Mutational analysis of an antibody Fv designed against a CBS domain-containing protein

The target is a CBS domain-containing protein from a Candidatus Bathyarchaeota archaeon, or possibly one domain of it: MEIRKIMVKKVKTVPMDTSVQKAVKIMNKNRINCLVVTYDERIAGIITERDLLERVLEKGKDPKETAVSEIMTRQVLVGKPTMELVEASKFMFEKKVKKLPIMEKNRLVGIVTLTDIARATCVDEETMKLIKQLSNMHTV

The starting binder is an antibody Fv: VH: EVQLVESGGGLVQPGGSLRLSCAASGFTISDYAIHWVRQAPGKGLEWVASINTGYGKIYYADSVKGRFTISADTSKNTAYLQMNSLRAEDTAVYYCAREDPDLFPYPWDYWGQGTLVTVSS VL: DIQMTQSPSSLSASVGDRVTITCRASQSIYNYLAWYQQKPGKAPKLLIYSASSLQSGVPSRFSGSRSGTDFTLTISSLQPEDFATYYCQQLYSADSITFGQGTKVEIK

Computed backbone of the complex, before any changes:
Amino acid sequence: MEIRKIMVKKVKTVPMDTSVQKAVKIMNKNRINCLVVTYDERIAGIITERDLLERVLEKGKDPKETAVSEIMTRQVLVGKPTMELVEASKFMFEKKVKKLPIMEKNRLVGIVTLTDIARATCVDEETMKLIKQLSNMHTV
Amino acid sequence: EVQLVESGGGLVQPGGSLRLSCAASGFTISDYAIHWVRQAPGKGLEWVASINTGYGKIYYADSVKGRFTISADTSKNTAYLQMNSLRAEDTAVYYCAREDPDLFPYPWDYWGQGTLVTVSS
Amino acid sequence: DIQMTQSPSSLSASVGDRVTITCRASQSIYNYLAWYQQKPGKAPKLLIYSASSLQSGVPSRFSGSRSGTDFTLTISSLQPEDFATYYCQQLYSADSITFGQGTKVEIK
């Protein structure tokens, strides 16, 4: 099964000098929980709602005066939509990345998480419930 | 093994032209940005031009805009720097470098050995 | 263009000394800075990327740090092979890449 079948296709990018305030507006307008940050139209990193809580609000930073590049998770590794689920999970484990932007011909076409892969490979409700709980525990 | 090999340097009169080549091996040139940097004798590094064919990006330093043209031939896995209207201040060793696509902010991990361009009468 | 000012332009040191080289950007470049080492007749070699991240294969005696627009390369215990010229490079502006003027480290 290819990553294309399970990836989240509703993805947005912002330039690295975008303010946190503008980034939050984009996330809210599009009802998305992460943004891909770009450097010269190339992948530079990822910001999430958790990053906003931990690196902006908890640290007392001004969202109008803070660029997303200052608080993003710096990660430039990408996958292809033709990657198999096992291949993608192995790559993400080896590289210690939680989210993988998916690129096709230099266009961002999706994003995938280890939880997304686990959900797609597991048909057992008890196991899926446990995987979801484990995925949430490391953040709290 | 990743390698970059520059060639095409030499002695040229002011107003003349040269074409430098940067032959790549161990990687596909269209997957990377390639940069030209020059170093005048006894001087520091000066960025000259960049090409990223995958993203359709070409940039030039102001000192060479309109005189130099960067290009790539993916079938030969080679980048080029066409230098026209050469001046004495263009005398330098010319290096090509590639970026590391797996590291932010894409630092330059491999450099060629350089080729000397001398512009004098 | 973003100006990168290195200090000092040269220094003399003995094997075992702690060496500090600074580079100041004319505007904020965040951590979009690399350090290179160049020996005579050779191409530059990448040491540090992202201001403080050590390139694979570079000895741990090299380190980088940032304070605002000031960047520092430190060699904790200078070795004979470290006598070279060092350059900082800003990568914030992909369309106008600039280097510092270099710092030559010489044997005392």

Numbering is sequential along each chain. Binder residues are marked VH or VL, and unmarked residues are the target's. At the site, Y39, D40, E41 and R42 lie along a strand and turn, where VH K57 and VH E99 meet opposite charges. The VL loops approach M16 and E70, VH CDR-H2 reaches N106, and VH CDR-H3 covers A44, M72 and R74. The structures and binding outcomes described here are all computed rather than measured.

1. Under VL A94->Y, predicted binding to the target is better. This CDR-L3 position lies against Y39 and D40 before and after, and VH K57 now also rests against D40. The larger ring probably covers that surface more fully than a methyl group can. The mutant becomes the best design so far.

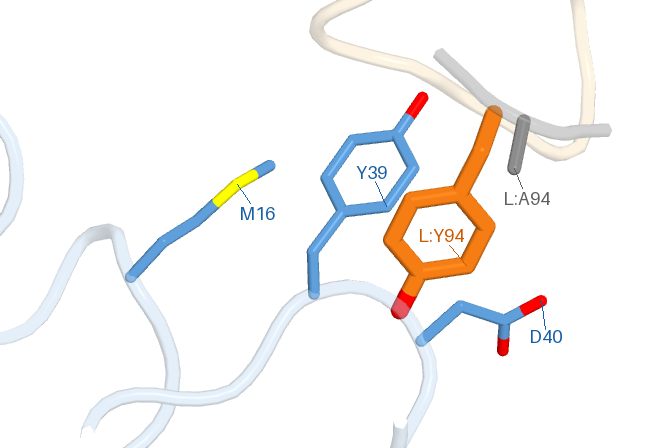
VL A94->Y, with the old side chain in gray, the new in orange, and target residues M16, Y39 and D40 in blue. Only one of the repeated predictions is pictured each time, with dashes for its possible hydrogen bonds; the description keeps to bonds found in a majority of the models.

2. With VH G54->N and VH Y59->G, predicted affinity falls sharply. Beforehand, these CDR-H2 residues hydrogen-bond to N106 and D40 respectively, the glycine through its backbone. The mutant cannot be placed reliably on the target, so contacts cannot show which mutation is responsible. Neither is kept.

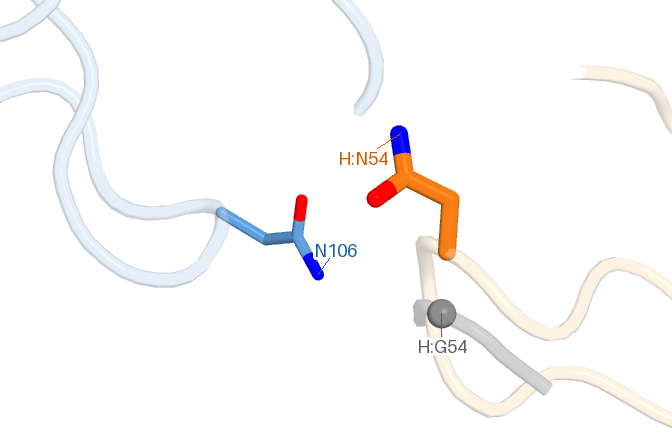
VH G54->N beside target N106.

3. Under VH Y55->L, the computed affinity moves downward. The CDR-H2 tyrosine lies across E41, R42 and N106, whereas leucine reaches only R42. A broad ring with a hydroxyl probably suits this polar surface better than a branched hydrocarbon, and tyrosine stays.

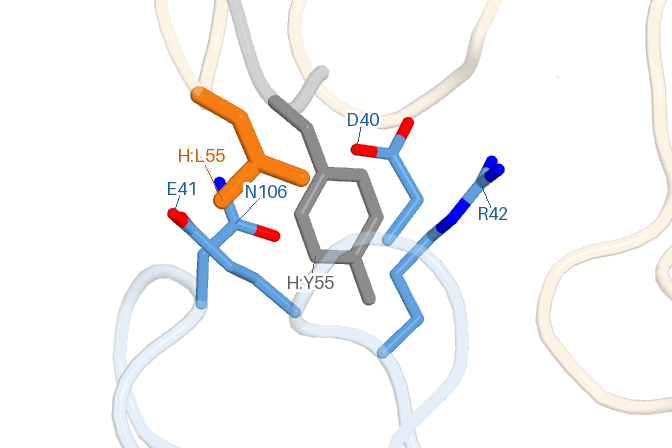
VH Y55->L with target D40, E41, R42 and N106.

4. VH G54->N with VH P101->F is a heavy loser for predicted binding. Before the change, the glycine backbone bonds to N106 and the CDR-H3 proline only grazes V76. Afterward no dependable complex emerges, and the pair is discarded. The asparagine is shared with mutant 2, but neither mutant isolates its effect.

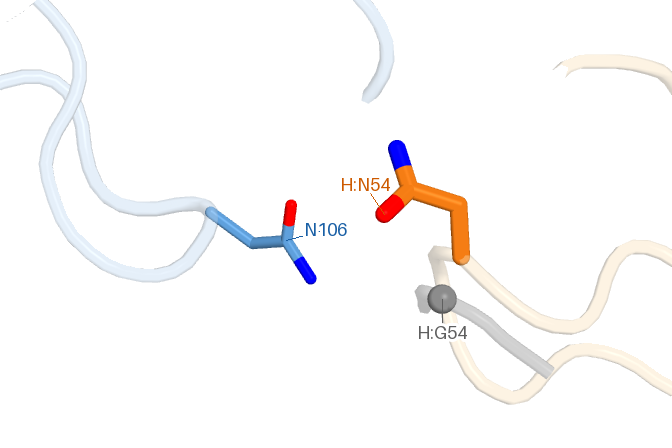
VH G54->N, shown with target N106.

5. Under VH F104->W and VL Y32->T, modelled binding is essentially unaffected. In CDR-H3, tryptophan keeps the phenylalanine's contacts with Y39, A44, M72 and R74 and extends to M16 and S69, while the CDR-L1 threonine nearly loses M16. Elsewhere, VL Y30 reaches D17, VL S50 and VL S53 bond to R74, and VH K57 no longer rests against D40. Gains and losses may cancel, and neither mutation is retained.

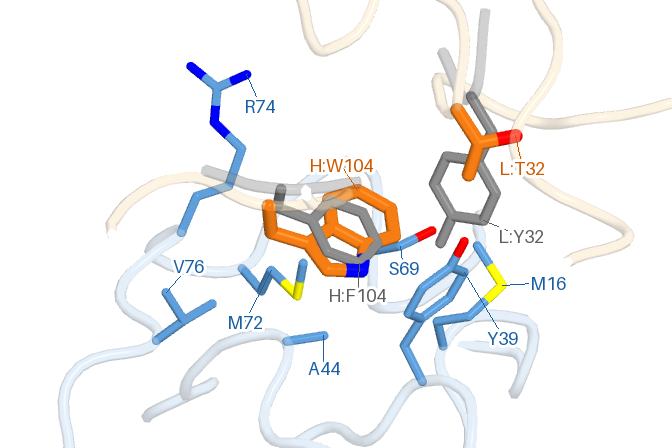
VH F104->W and VL Y32->T among target M16, Y39, A44, S69, M72 and R74.

6. With VH D102->E and VL Y32->L, predicted affinity rises. The CDR-H3 aspartate only brushes V76 and L77, but the longer glutamate settles against L77. Leucine keeps the M16 contact and adds Y39, plausibly fitting well between these hydrophobic side chains. VL Y30 also reaches D17, and VL S53 bonds to R74. Both mutations are carried forward, although their contributions cannot be separated.

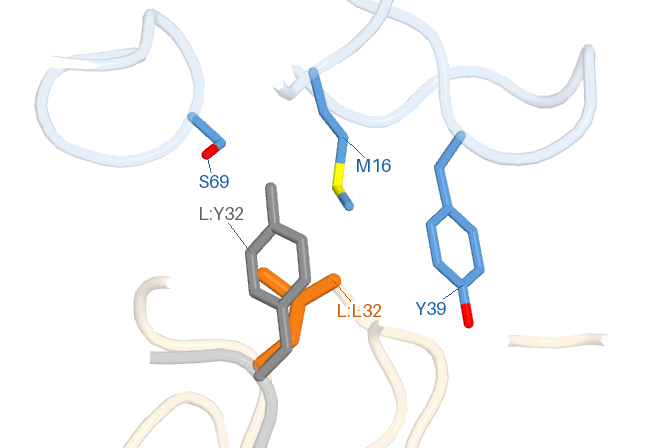
VL Y32->L with target M16, Y39 and S69.

7. Under VL L32->I, the expected affinity hardly moves. Isoleucine, which branches nearer the backbone, retains M16 but loses Y39. This suggests that the Y39 contact is not decisive at this position. Leucine remains in the best design so far.

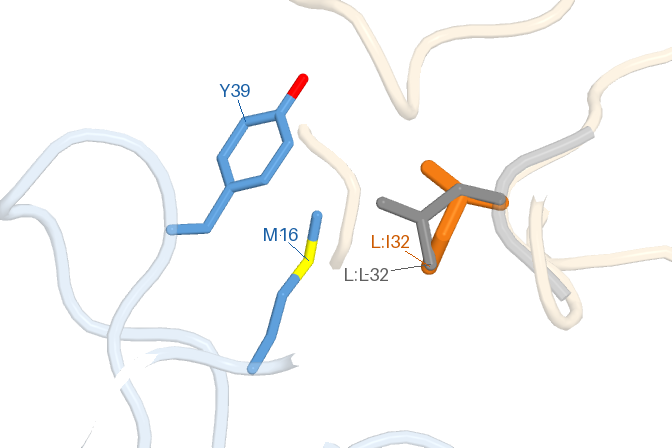
VL L32->I beside target M16 and Y39.

8. VL N31->D is a winner for predicted binding. The CDR-L1 asparagine only skims S69 and R74, whereas aspartate forms a salt bridge with R74. Adding a complementary charge at nearly constant size apparently outweighs the loss of the hydrogen bond from VL S53 to that arginine. The mutation is carried forward.

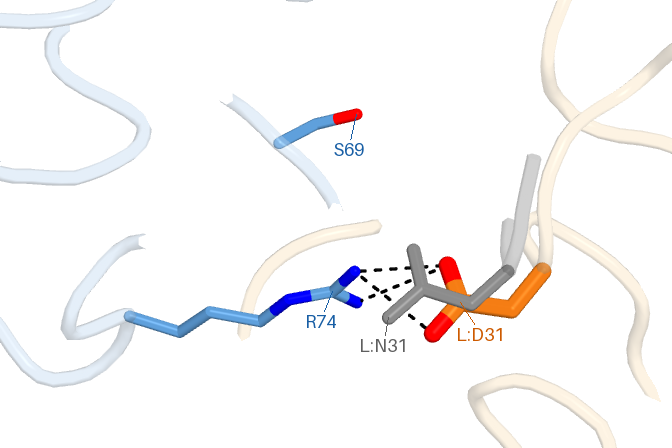
VL N31->D with target S69 and R74.

9. Under VH K57->H, computed binding is worse. The CDR-H2 lysine forms salt bridges with D40 and E41. Histidine, shorter and mostly uncharged, instead hydrogen-bonds to D40 and leans on E41. The VH G54 bond to N106 and the VL L32 contact with Y39 also disappear. The acidic turn seems to prefer a full positive charge, and lysine stays.

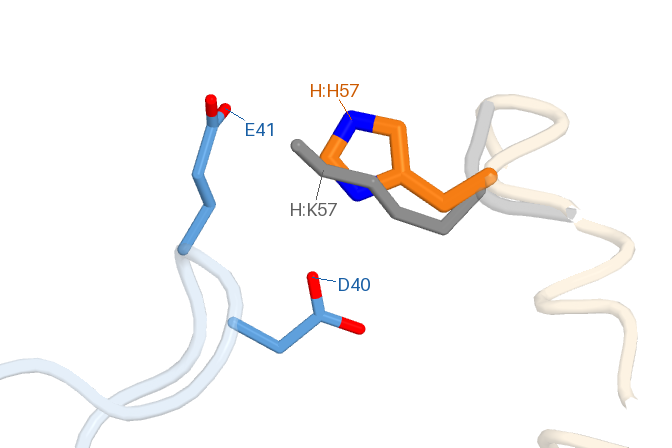
VH K57->H near target D40 and E41, with the old binder superposed on the new pose.

10. With VH T53->L, predicted affinity stays about where it was. Neither side chain makes lasting contact with the target from this CDR-H2 position, which probably explains the indifference. The mutation is not adopted.

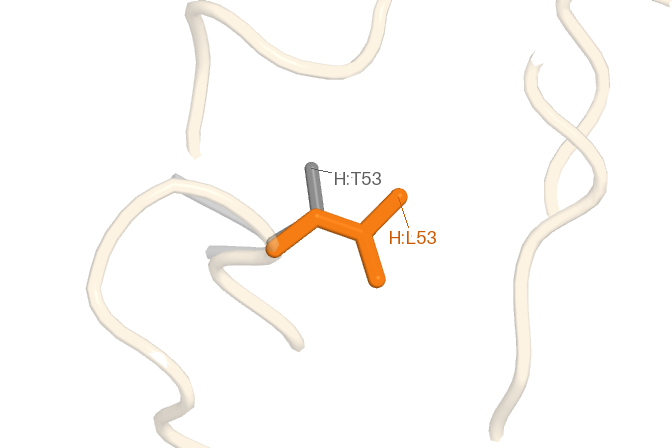
VH T53->L, with no target residue near enough to draw.

11. Under VH G54->Y, the modelled affinity scarcely moves. Tyrosine trades the glycine's backbone bond to N106 for a hydrogen bond to the backbone of K105, and VH Y55 loses touch with N106. The position evidently accepts a large residue, so bulk here is an unlikely explanation for mutants 2 and 4. Glycine is retained.

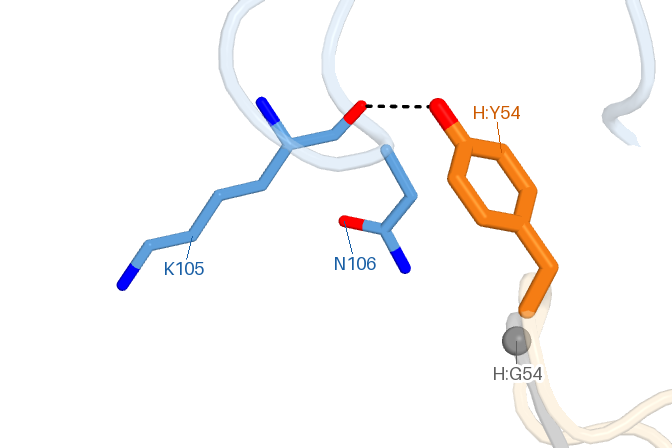
VH G54->Y with target K105 and N106.

12. VH Y59->L is a loser for predicted binding by a wide margin. Tyrosine both rests against D40 and hydrogen-bonds to it, while leucine has no hydroxyl and makes no persistent contact. VH K57 also loses its salt bridge to E41, VH Y106 leaves Y39, and VL Y30 leaves A67. New backbone bonds from the binder to V76, R74 and Y39 do not compensate. The tyrosine, which stays, may help position the whole interface.

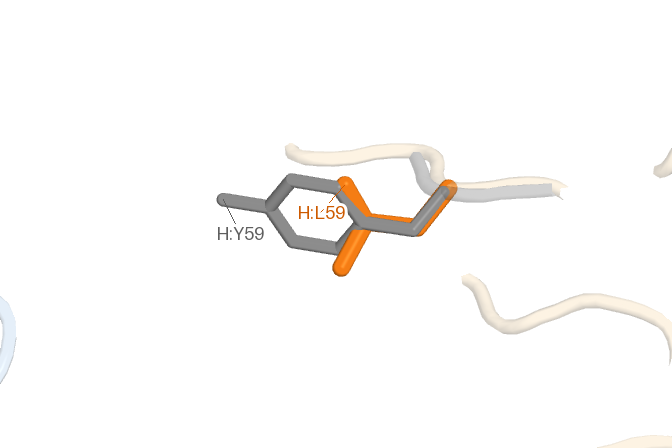
VH Y59->L, with the old binder superposed on the new pose and no target residue within drawing range.

13. Under VH K57->R and VL Y92->L, predicted binding is far worse. Arginine preserves the salt bridges to D40 and E41, though not the close packing against D40. The CDR-L3 tyrosine covers M16 and hydrogen-bonds to D17, but leucine merely grazes M16 and Y39. VL Y30 also loses D17, and VL L32 loses Y39. These changes point toward the VL mutation without clearing the arginine, and both are dropped.

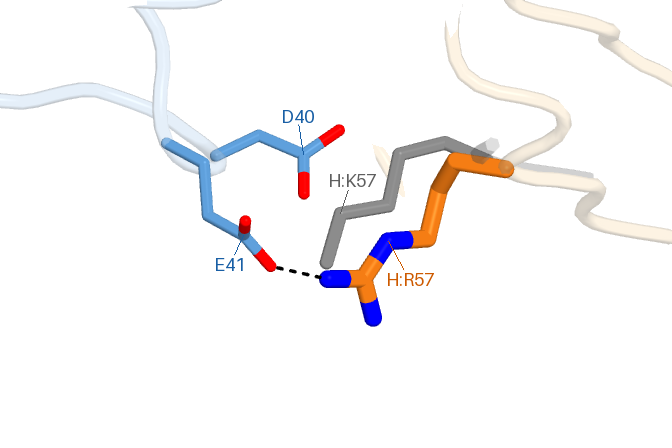
VH K57->R near target D40 and E41, with the old binder overlaid on the new pose.

14. With VH P101->L, the computed affinity falls. Proline only brushes R42, whereas leucine presses against R42 and N106. VH Y55 gains contact with R107 and a bond to the N106 backbone, but VH G54 loses its bond to N106, VL S50 its bond to R74, and VL Y30 its contact with M16. Proline may hold CDR-H3 in a shape that suits the wider interface, and it is kept.

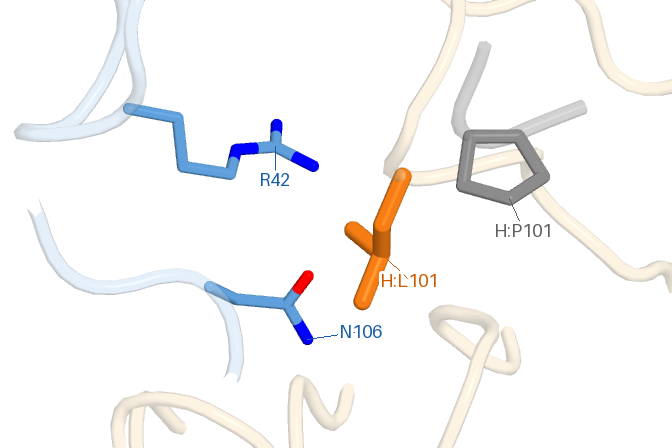
VH P101->L near target R42 and N106, with the old binder superposed on the new pose.

15. Under VH Y55->L and VL Y94->S, the expected affinity moves downward. Here leucine keeps R42 and N106 and adds R107. Serine, replacing a ring that lies over Y39 and D40, still touches Y39, bonds to it through the backbone, and hydrogen-bonds to D40. The backbone bond to N106 passes from VH G54 to VH D31. These contacts do not readily explain the decline, although it agrees with the preference for tyrosine in mutants 1 and 3. Neither mutation is kept.

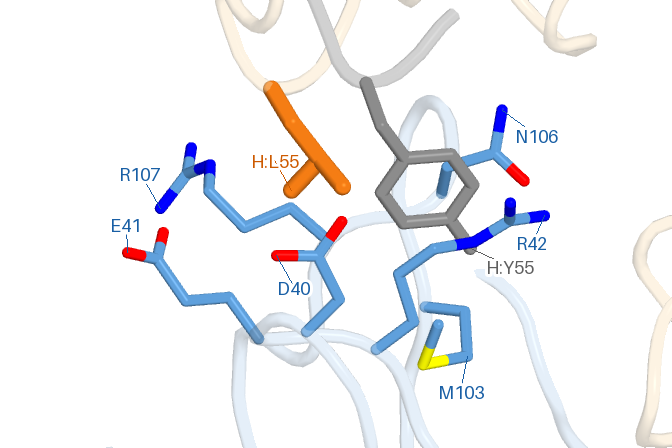
VH Y55->L among target D40, E41, R42, M103, N106 and R107.

16. VH Y106->I with VL Y94->G is a severe loser for predicted binding. The CDR-H3 tyrosine lies against Y39 and R42 and bonds to the I43 backbone, while the CDR-L3 tyrosine covers Y39 and D40. The mutant has no trustworthy placement. Stripping both rings from around Y39 is a plausible cause, but the share of each is unknown, and the pair is rejected.

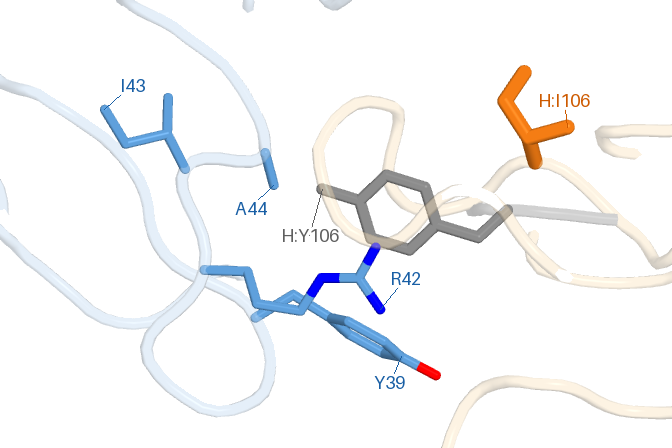
VH Y106->I with target Y39, R42, I43 and A44, the mutant superposed on the earlier design's pose.

The best design overall combines VL A94->Y, VH D102->E, VL Y32->L and VL N31->D. Its interface is modelled with confidence, and it is predicted to bind far better than the starting Fv.

Its sequence is: VH: EVQLVESGGGLVQPGGSLRLSCAASGFTISDYAIHWVRQAPGKGLEWVASINTGYGKIYYADSVKGRFTISADTSKNTAYLQMNSLRAEDTAVYYCAREDPELFPYPWDYWGQGTLVTVSS VL: DIQMTQSPSSLSASVGDRVTITCRASQSIYDLLAWYQQKPGKAPKLLIYSASSLQSGVPSRFSGSRSGTDFTLTISSLQPEDFATYYCQQLYSYDSITFGQGTKVEIK

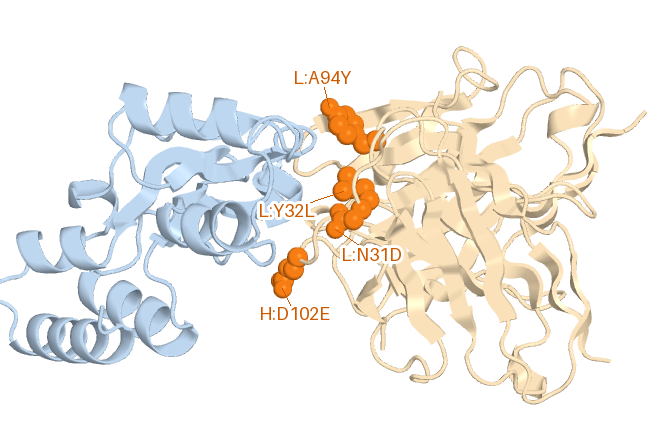
The final complex, with the target in pale blue, the binder in pale orange, and side chains that differ from the start as orange spheres.

The predictions favor a binder that surrounds Y39 and D40 with aromatic rings and matches the nearby charges. Tyrosine suits VH 59, VH 55 and VL 94 and, on evidence from paired mutations only, VH 106 and VL 92. A large aromatic residue at VH 104 covers A44 and M72, while leucine or isoleucine at VL 32 joins VL Y30 against M16. The favored charges are lysine at VH 57 for D40 and E41 and aspartate at VL 31 for R74, alongside the unvaried VH E99 facing R42. Glutamate at VH 102 is supported only together with the VL 32 change.

The tested replacement at VH 53 and tyrosine at VH 54 bring no predicted gain. The models disfavor replacing the favored tyrosines with small or aliphatic residues, weakening the charge at VH 57, and exchanging VH P101 for a bulkier side chain, even when new local contacts appear.